Nanobody replacements against a bacterial DUF2147 domain-containing protein

The nanobody covers a patch of strands and loops on a bacterial DUF2147 domain-containing protein, where nonpolar side chains and glycines lie among charged residues. All structures and binding effects here come from computation and would need checking by experiment.

Target sequence: MTMCAVGVRAQRTSPAGFWQTLSDSTGKPSAIVEIFESGGRFHGRIVQLLEDEPGSVCTQCTGARKGEPLVGMVFLTGLSADGDEFTGGEILDPDDGRTYRARIKLTDGGDKLKVRGFLGLSIFGRTQTWLRSK

Starting nanobody: EVQLVESGGGLVQPGGSLTLSCAASGFTSSILVMAWYRQAPGKKRELVAYIYDLGYTSYMKSVKGRFTISRDNAKNSVYLQMNSLRAEDTAVYYCAAGINVANPAYWGQGTLVTVSS

Co-folded model of the target and the binder:
């Protein structure tokens, strides 16, 4: 992508790029995710599995997603800018096959991403921190 | 603004083979997955196979070992090689594309495959 001079000022203010997810149980990197923009919204897909077999599939998913390969899966969808956060999205957890409402926020100068997934009430949701990669 | 055009449907005898093609045109850089669906008369549309831009594929159980999905990035095309065809494979086959397989944003018009003696 060709950047014009104006675009340089927006570096590190976008969630787009590559991120390491962290395992809840071990604290170690569990996957590499690419966040990308399409149709005016941000989405995320698994690019690489770091703890599981590369051929792993979503056995707990239902419908069209049952058995979908984890690598290449678009599991985070529909986020749009909302002040200092990105909201209105959904996140699929491949471990339980459930979809949660999602919002994300850049922290630590854009080097970390706070990811919140929740069922209806944000104060009872789950929060993860992803680390910018590459 | 993406258009999908299927071709290759037709009449074939049981045990025969047929190759379906789907060419994508327009703003194709936003396509991560391409898929084939089918719909037989009186039945719901069902996912047959899909292939992600990274090359990963998946198939419905009844077609595994008989059907092969592939893509040609230079031609922005996806193919479904159908071998050992059976009467139950008779359907209109649709090409679909999008960012994930759950909600394809783009659909072709369909191509009819008839497997009959």

Numbering is sequential along each chain, following no antibody scheme. Residues belong to the nanobody unless marked as the target's. Each design is built from and compared with the incumbent, the best so far.

1. Q: What does p.Tyr52Phe do in CDR2?

A: Predicted affinity rises sharply, and this design becomes the incumbent. Tyr52 hydrogen-bonds to target Glu68 and rests against target Glu68 and Gly72. Phe52 gives up the bond but keeps both neighbours and adds target Pro69, Val71 and Met73, while Tyr56 gains target Pro54. Losing the hydroxyl probably lets the ring settle against this largely nonpolar loop.

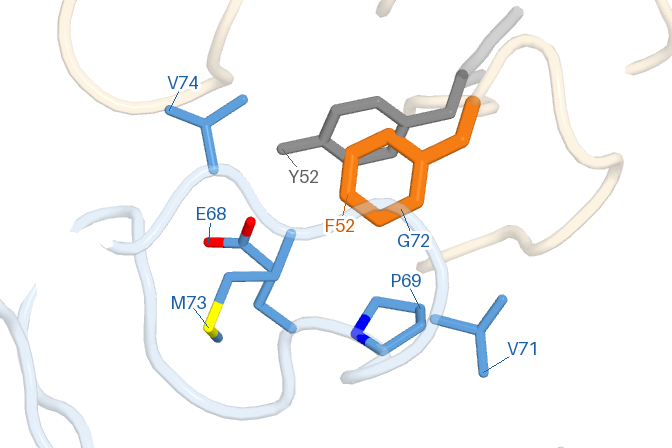
The p.Tyr52Phe replacement, old side chain gray and new orange, with target Glu68, Pro69, Val71, Gly72 and Met73 in blue. Only one of the repeated predictions is pictured each time, with dashes for its possible hydrogen bonds; the discussion ignores those that don't recur across predictions.

2. Q: How does p.Leu54Trp fare in CDR2?

A: Predicted affinity falls steeply. Leu54 lies against target Val47, whereas the tryptophan design cannot be placed reliably. The site may require leucine's particular shape.

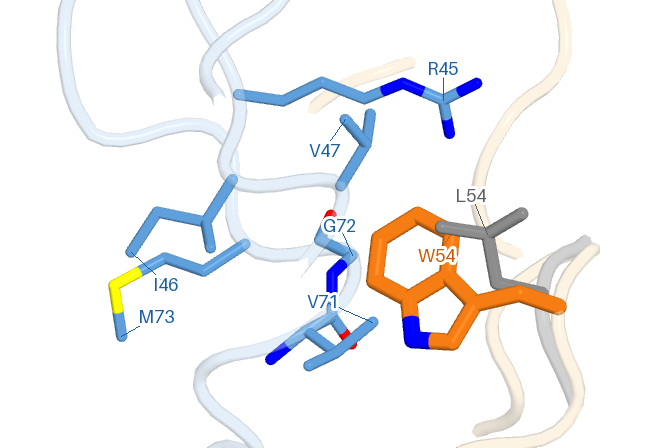
The p.Leu54Trp replacement, overlaid on the earlier pose, near target Arg45, Val47 and Val71.

3. Q: What follows from p.Tyr56Phe in CDR2 with p.Ile99Pro in CDR3?

A: The pair brings a large fall in predicted affinity. Tyr56 contacts target Pro54, Gly55, Pro69 and Val71, and Ile99 meets target His43. No dependable complex emerges afterwards. Proline might distort CDR3, but this design cannot separate the replacements.

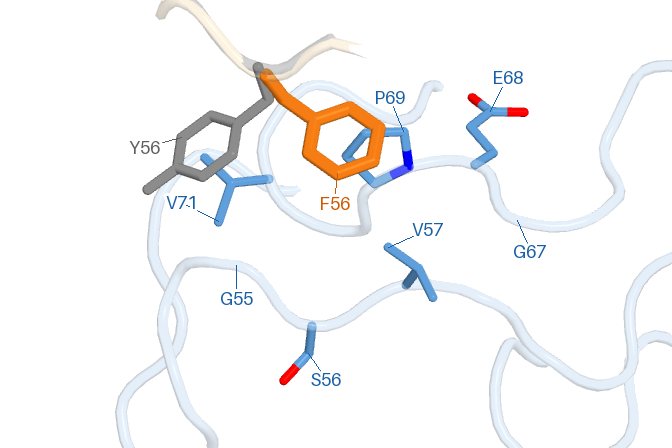
The p.Tyr56Phe replacement, overlaid on the earlier pose, near target Gly55, Pro69 and Val71.

4. Q: What about p.Thr57Asp in CDR2 with p.Val101Phe in CDR3?

A: Predicted affinity falls far below the incumbent's. Thr57 only grazes target Pro69, as Val101 does target Ala64 and Glu68. The new contacts are uncertain, and added charge, added bulk or both could be responsible.

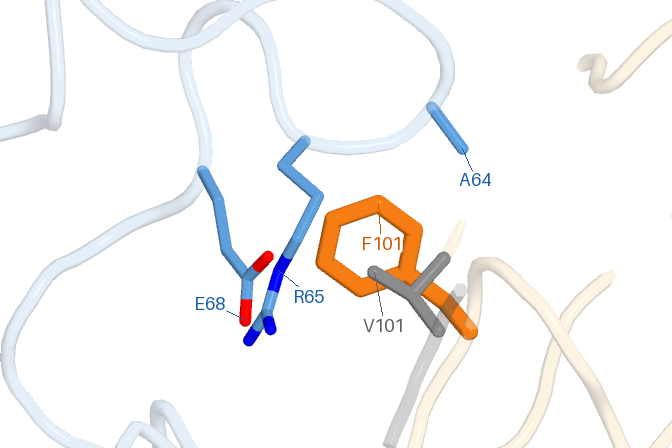
The p.Val101Phe replacement, overlaid on the earlier pose, near target Ala64, Arg65 and Glu68.

5. Q: What is the effect of p.Thr57Lys?

A: Predicted affinity falls heavily. The lysine design has no trustworthy placement, and threonine's faint contact with target Pro69 does not explain so large a loss.

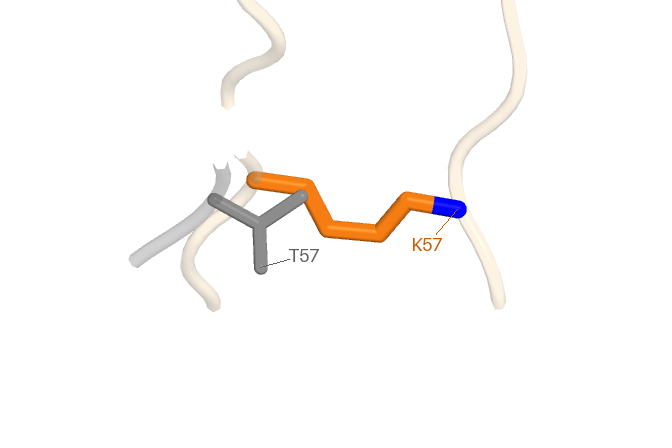
The p.Thr57Lys replacement, with no target residue close enough to draw.

6. Q: Does p.Ser58Leu, in CDR2, make a difference?

A: Yes, predicted affinity falls sharply. Ser58 just brushes target Gly67 and Pro69, and how the leucine design would sit is unclear. A branched, nonpolar group may suit this edge of the interface poorly.

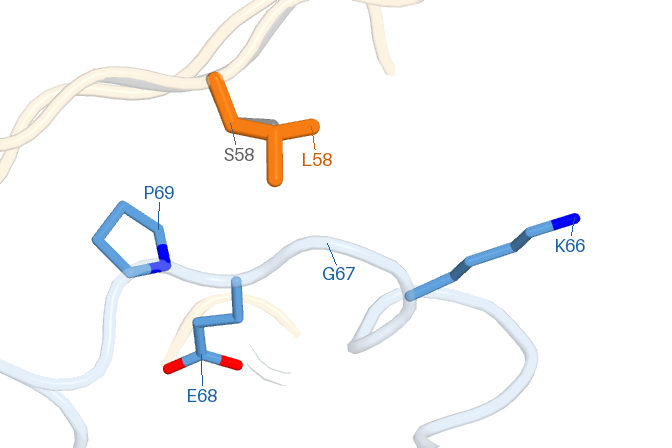
The p.Ser58Leu replacement, overlaid on the earlier pose, near target Gly67 and Pro69.

7. Q: How do p.Asn100Ser and p.Val101Ile act together in CDR3?

A: Predicted affinity rises, and both enter the incumbent. Asn100 rests on target Val74, while the smaller Ser100 only skims target Arg65 and Val74. Ile101 presses against target Glu68, which valine scarcely reaches. Its extra carbon may improve the fit, though neither replacement can be credited alone.

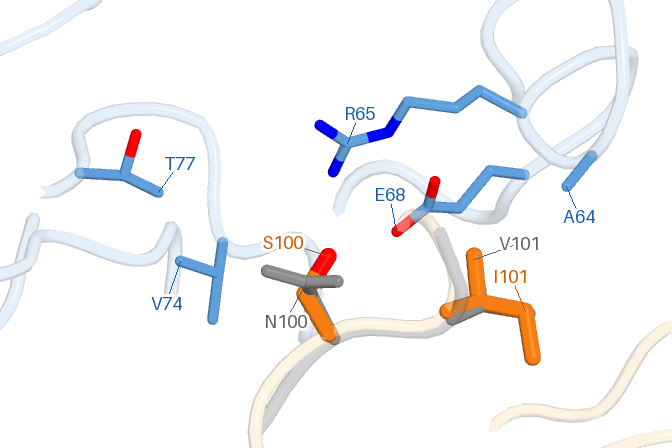
The p.Asn100Ser and p.Val101Ile replacements with target Arg65, Glu68 and Val74.

8. Q: What happens with p.Leu54Asn?

A: A steep fall in predicted affinity follows. In the incumbent, Leu54 touches target Arg45 and Val47; with asparagine, no reliable arrangement is found. A polar amide is probably a poor partner for valine and the hydrocarbon stem of arginine.

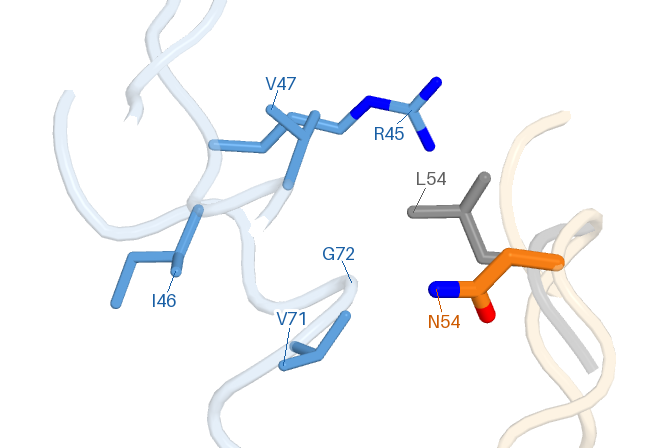
The p.Leu54Asn replacement, overlaid on the earlier pose, near target Arg45 and Val47.

9. Q: Where does p.Tyr50Pro, in CDR2, lead?

A: Predicted affinity falls greatly. Tyr50 lies against target Glu68 and Pro69, but proline hardly reaches the latter. Although Ser58 now meets target Pro69, Phe52 loses target Val71 and Met73. The tyrosine ring seems both to cover the target loop and to help position Phe52.

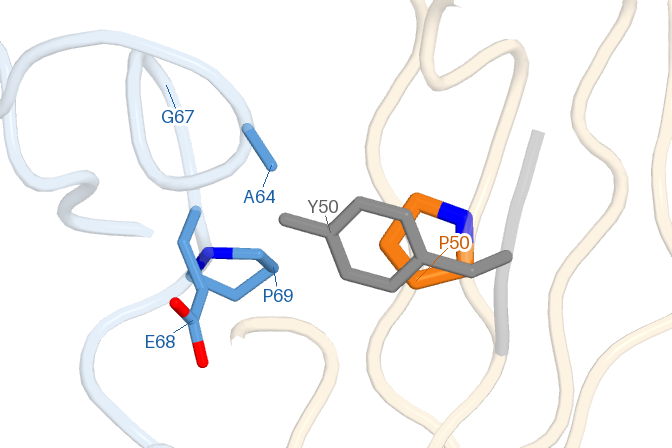
The p.Tyr50Pro replacement with target Glu68 and Pro69.

10. Q: What does p.Ser58Gln do?

A: Predicted affinity holds about level, so the incumbent stays. Glutamine turns serine's marginal contacts into a hydrogen bond with the backbone of target Gly67. The cost of ordering and dehydrating a flexible side chain may cancel that gain.

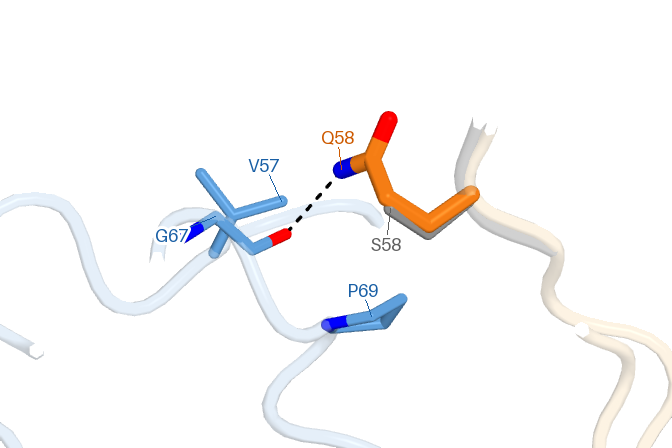
The p.Ser58Gln replacement with target Val57, Gly67 and Pro69.

11. Q: How does p.Ile101Tyr compare?

A: Predicted affinity falls by a wide margin. Ile101 sits against target Glu68, while the tyrosine design yields no credible complex. An aromatic ring may be too large here, which would also fit design 4.

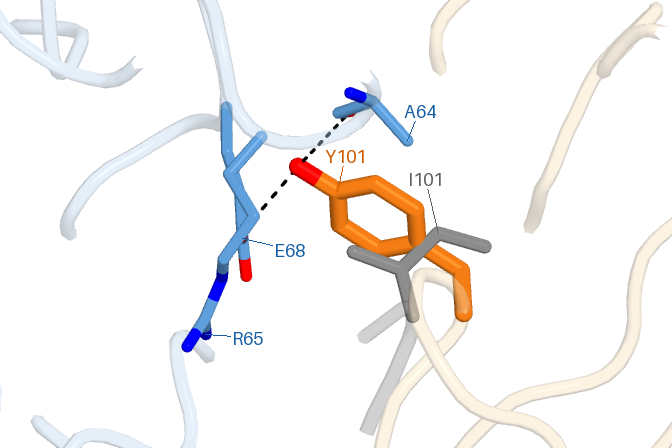
The p.Ile101Tyr replacement with target Ala64, Arg65 and Glu68.

12. Q: What comes of p.Leu54Ile?

A: The result is a large fall in predicted affinity. Leucine's fit against target Arg45 and Val47 gives way to an uncertain placement. Isoleucine is the same size and similarly nonpolar, so the position of the branch probably matters.

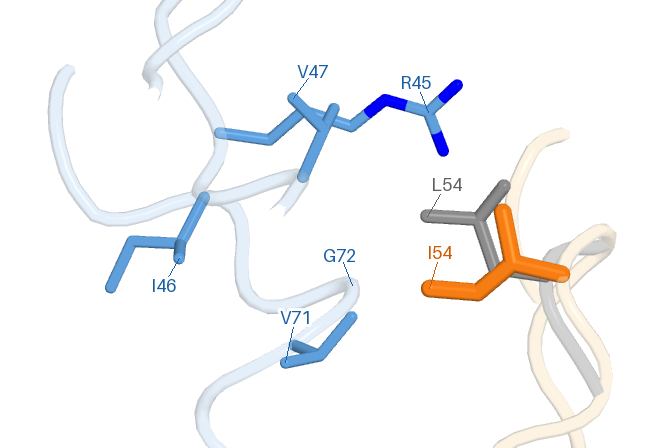
The p.Leu54Ile replacement, overlaid on the earlier pose, near target Arg45 and Val47.

13. Q: How does p.Leu32Trp fare in CDR1?

A: Predicted affinity falls steeply. Leu32 nestles against Phe36 and Arg45 on the target's strands, and the new design cannot be confidently positioned. Tryptophan may simply lack room.

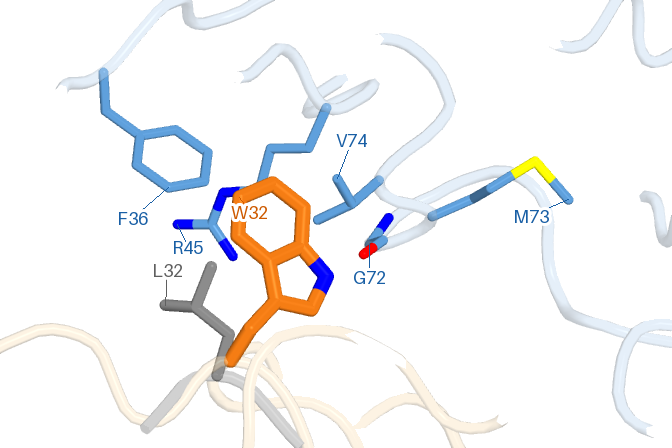
The p.Leu32Trp replacement, overlaid on the earlier pose, near target Phe36 and Arg45.

14. Q: What results from combining p.Thr57Leu and p.Ser100Glu?

A: Predicted affinity falls. Leu57, like threonine, only grazes target Pro69. Glu100 forms a salt bridge with target Arg65 and leans on target Val74, both of which serine merely skims. These added contacts do not explain the loss, which could come from either replacement.

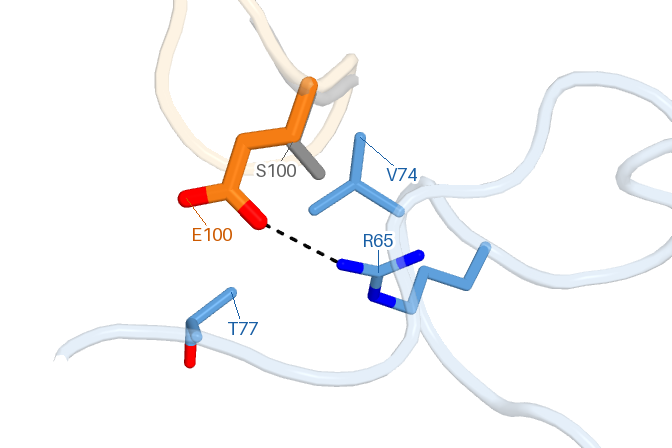
The p.Ser100Glu replacement with target Arg65, Val74 and Thr77.

15. Q: What does p.Tyr56Phe do alone?

A: Predicted affinity rises, making this design the incumbent. Phe56 keeps tyrosine's contacts with target Pro54, Pro69 and Val71 and adds target Gly55. This proline-lined surface seems to prefer a ring without a hydroxyl. That points to p.Ile99Pro as the likely problem in design 3, although the CDR3 background differs.

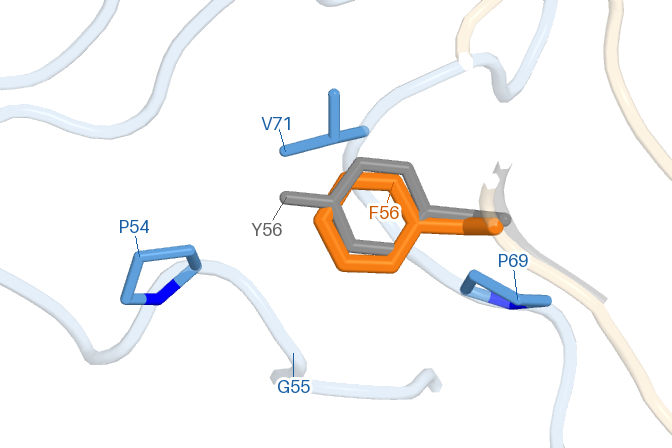
The p.Tyr56Phe replacement with target Pro54, Gly55, Pro69 and Val71.

Design 15 is the best overall, carrying p.Tyr52Phe, p.Tyr56Phe, p.Asn100Ser and p.Val101Ile. Its interface is modelled with confidence, and its predicted affinity is far above the starting nanobody's.

Final nanobody: EVQLVESGGGLVQPGGSLTLSCAASGFTSSILVMAWYRQAPGKKRELVAYIFDLGFTSYMKSVKGRFTISRDNAKNSVYLQMNSLRAEDTAVYYCAAGISIANPAYWGQGTLVTVSS

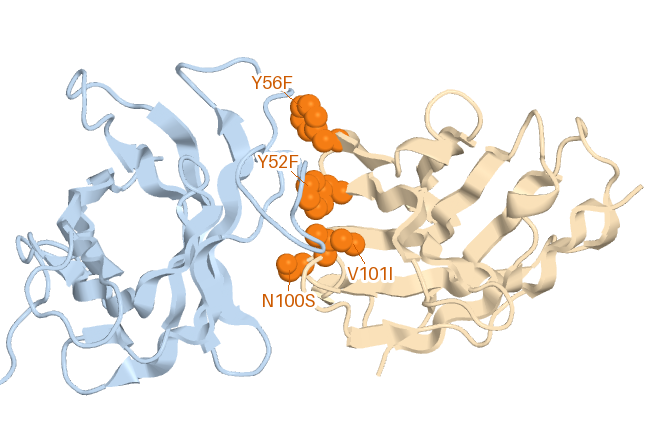
The whole final complex, target pale blue and nanobody pale orange, with side chains that differ from the start as orange spheres.

For this target, the predictions favor aromatic CDR2 side chains around target Pro69: tyrosine retained at 50, and phenylalanine over tyrosine at 52 and 56. Against the target's strands they favor leucine at 32 and 54, alongside the untested Asp53 salt bridge to target Arg45. In CDR3, Ile99 meets target Phe36 and His43, Ala102 meets target Arg65, and the favored pairing of small Ser100 with aliphatic Ile101 covers target Val74 and Glu68.

The predictions argue against tryptophan at 32, proline at 50 and probably 99, lysine at 57, leucine at 58, tyrosine at 101, and larger, polar or differently branched residues at 54. Overall they reward closely fitted nonpolar contact, whereas the designs that add a hydrogen bond or salt bridge gain no predicted affinity.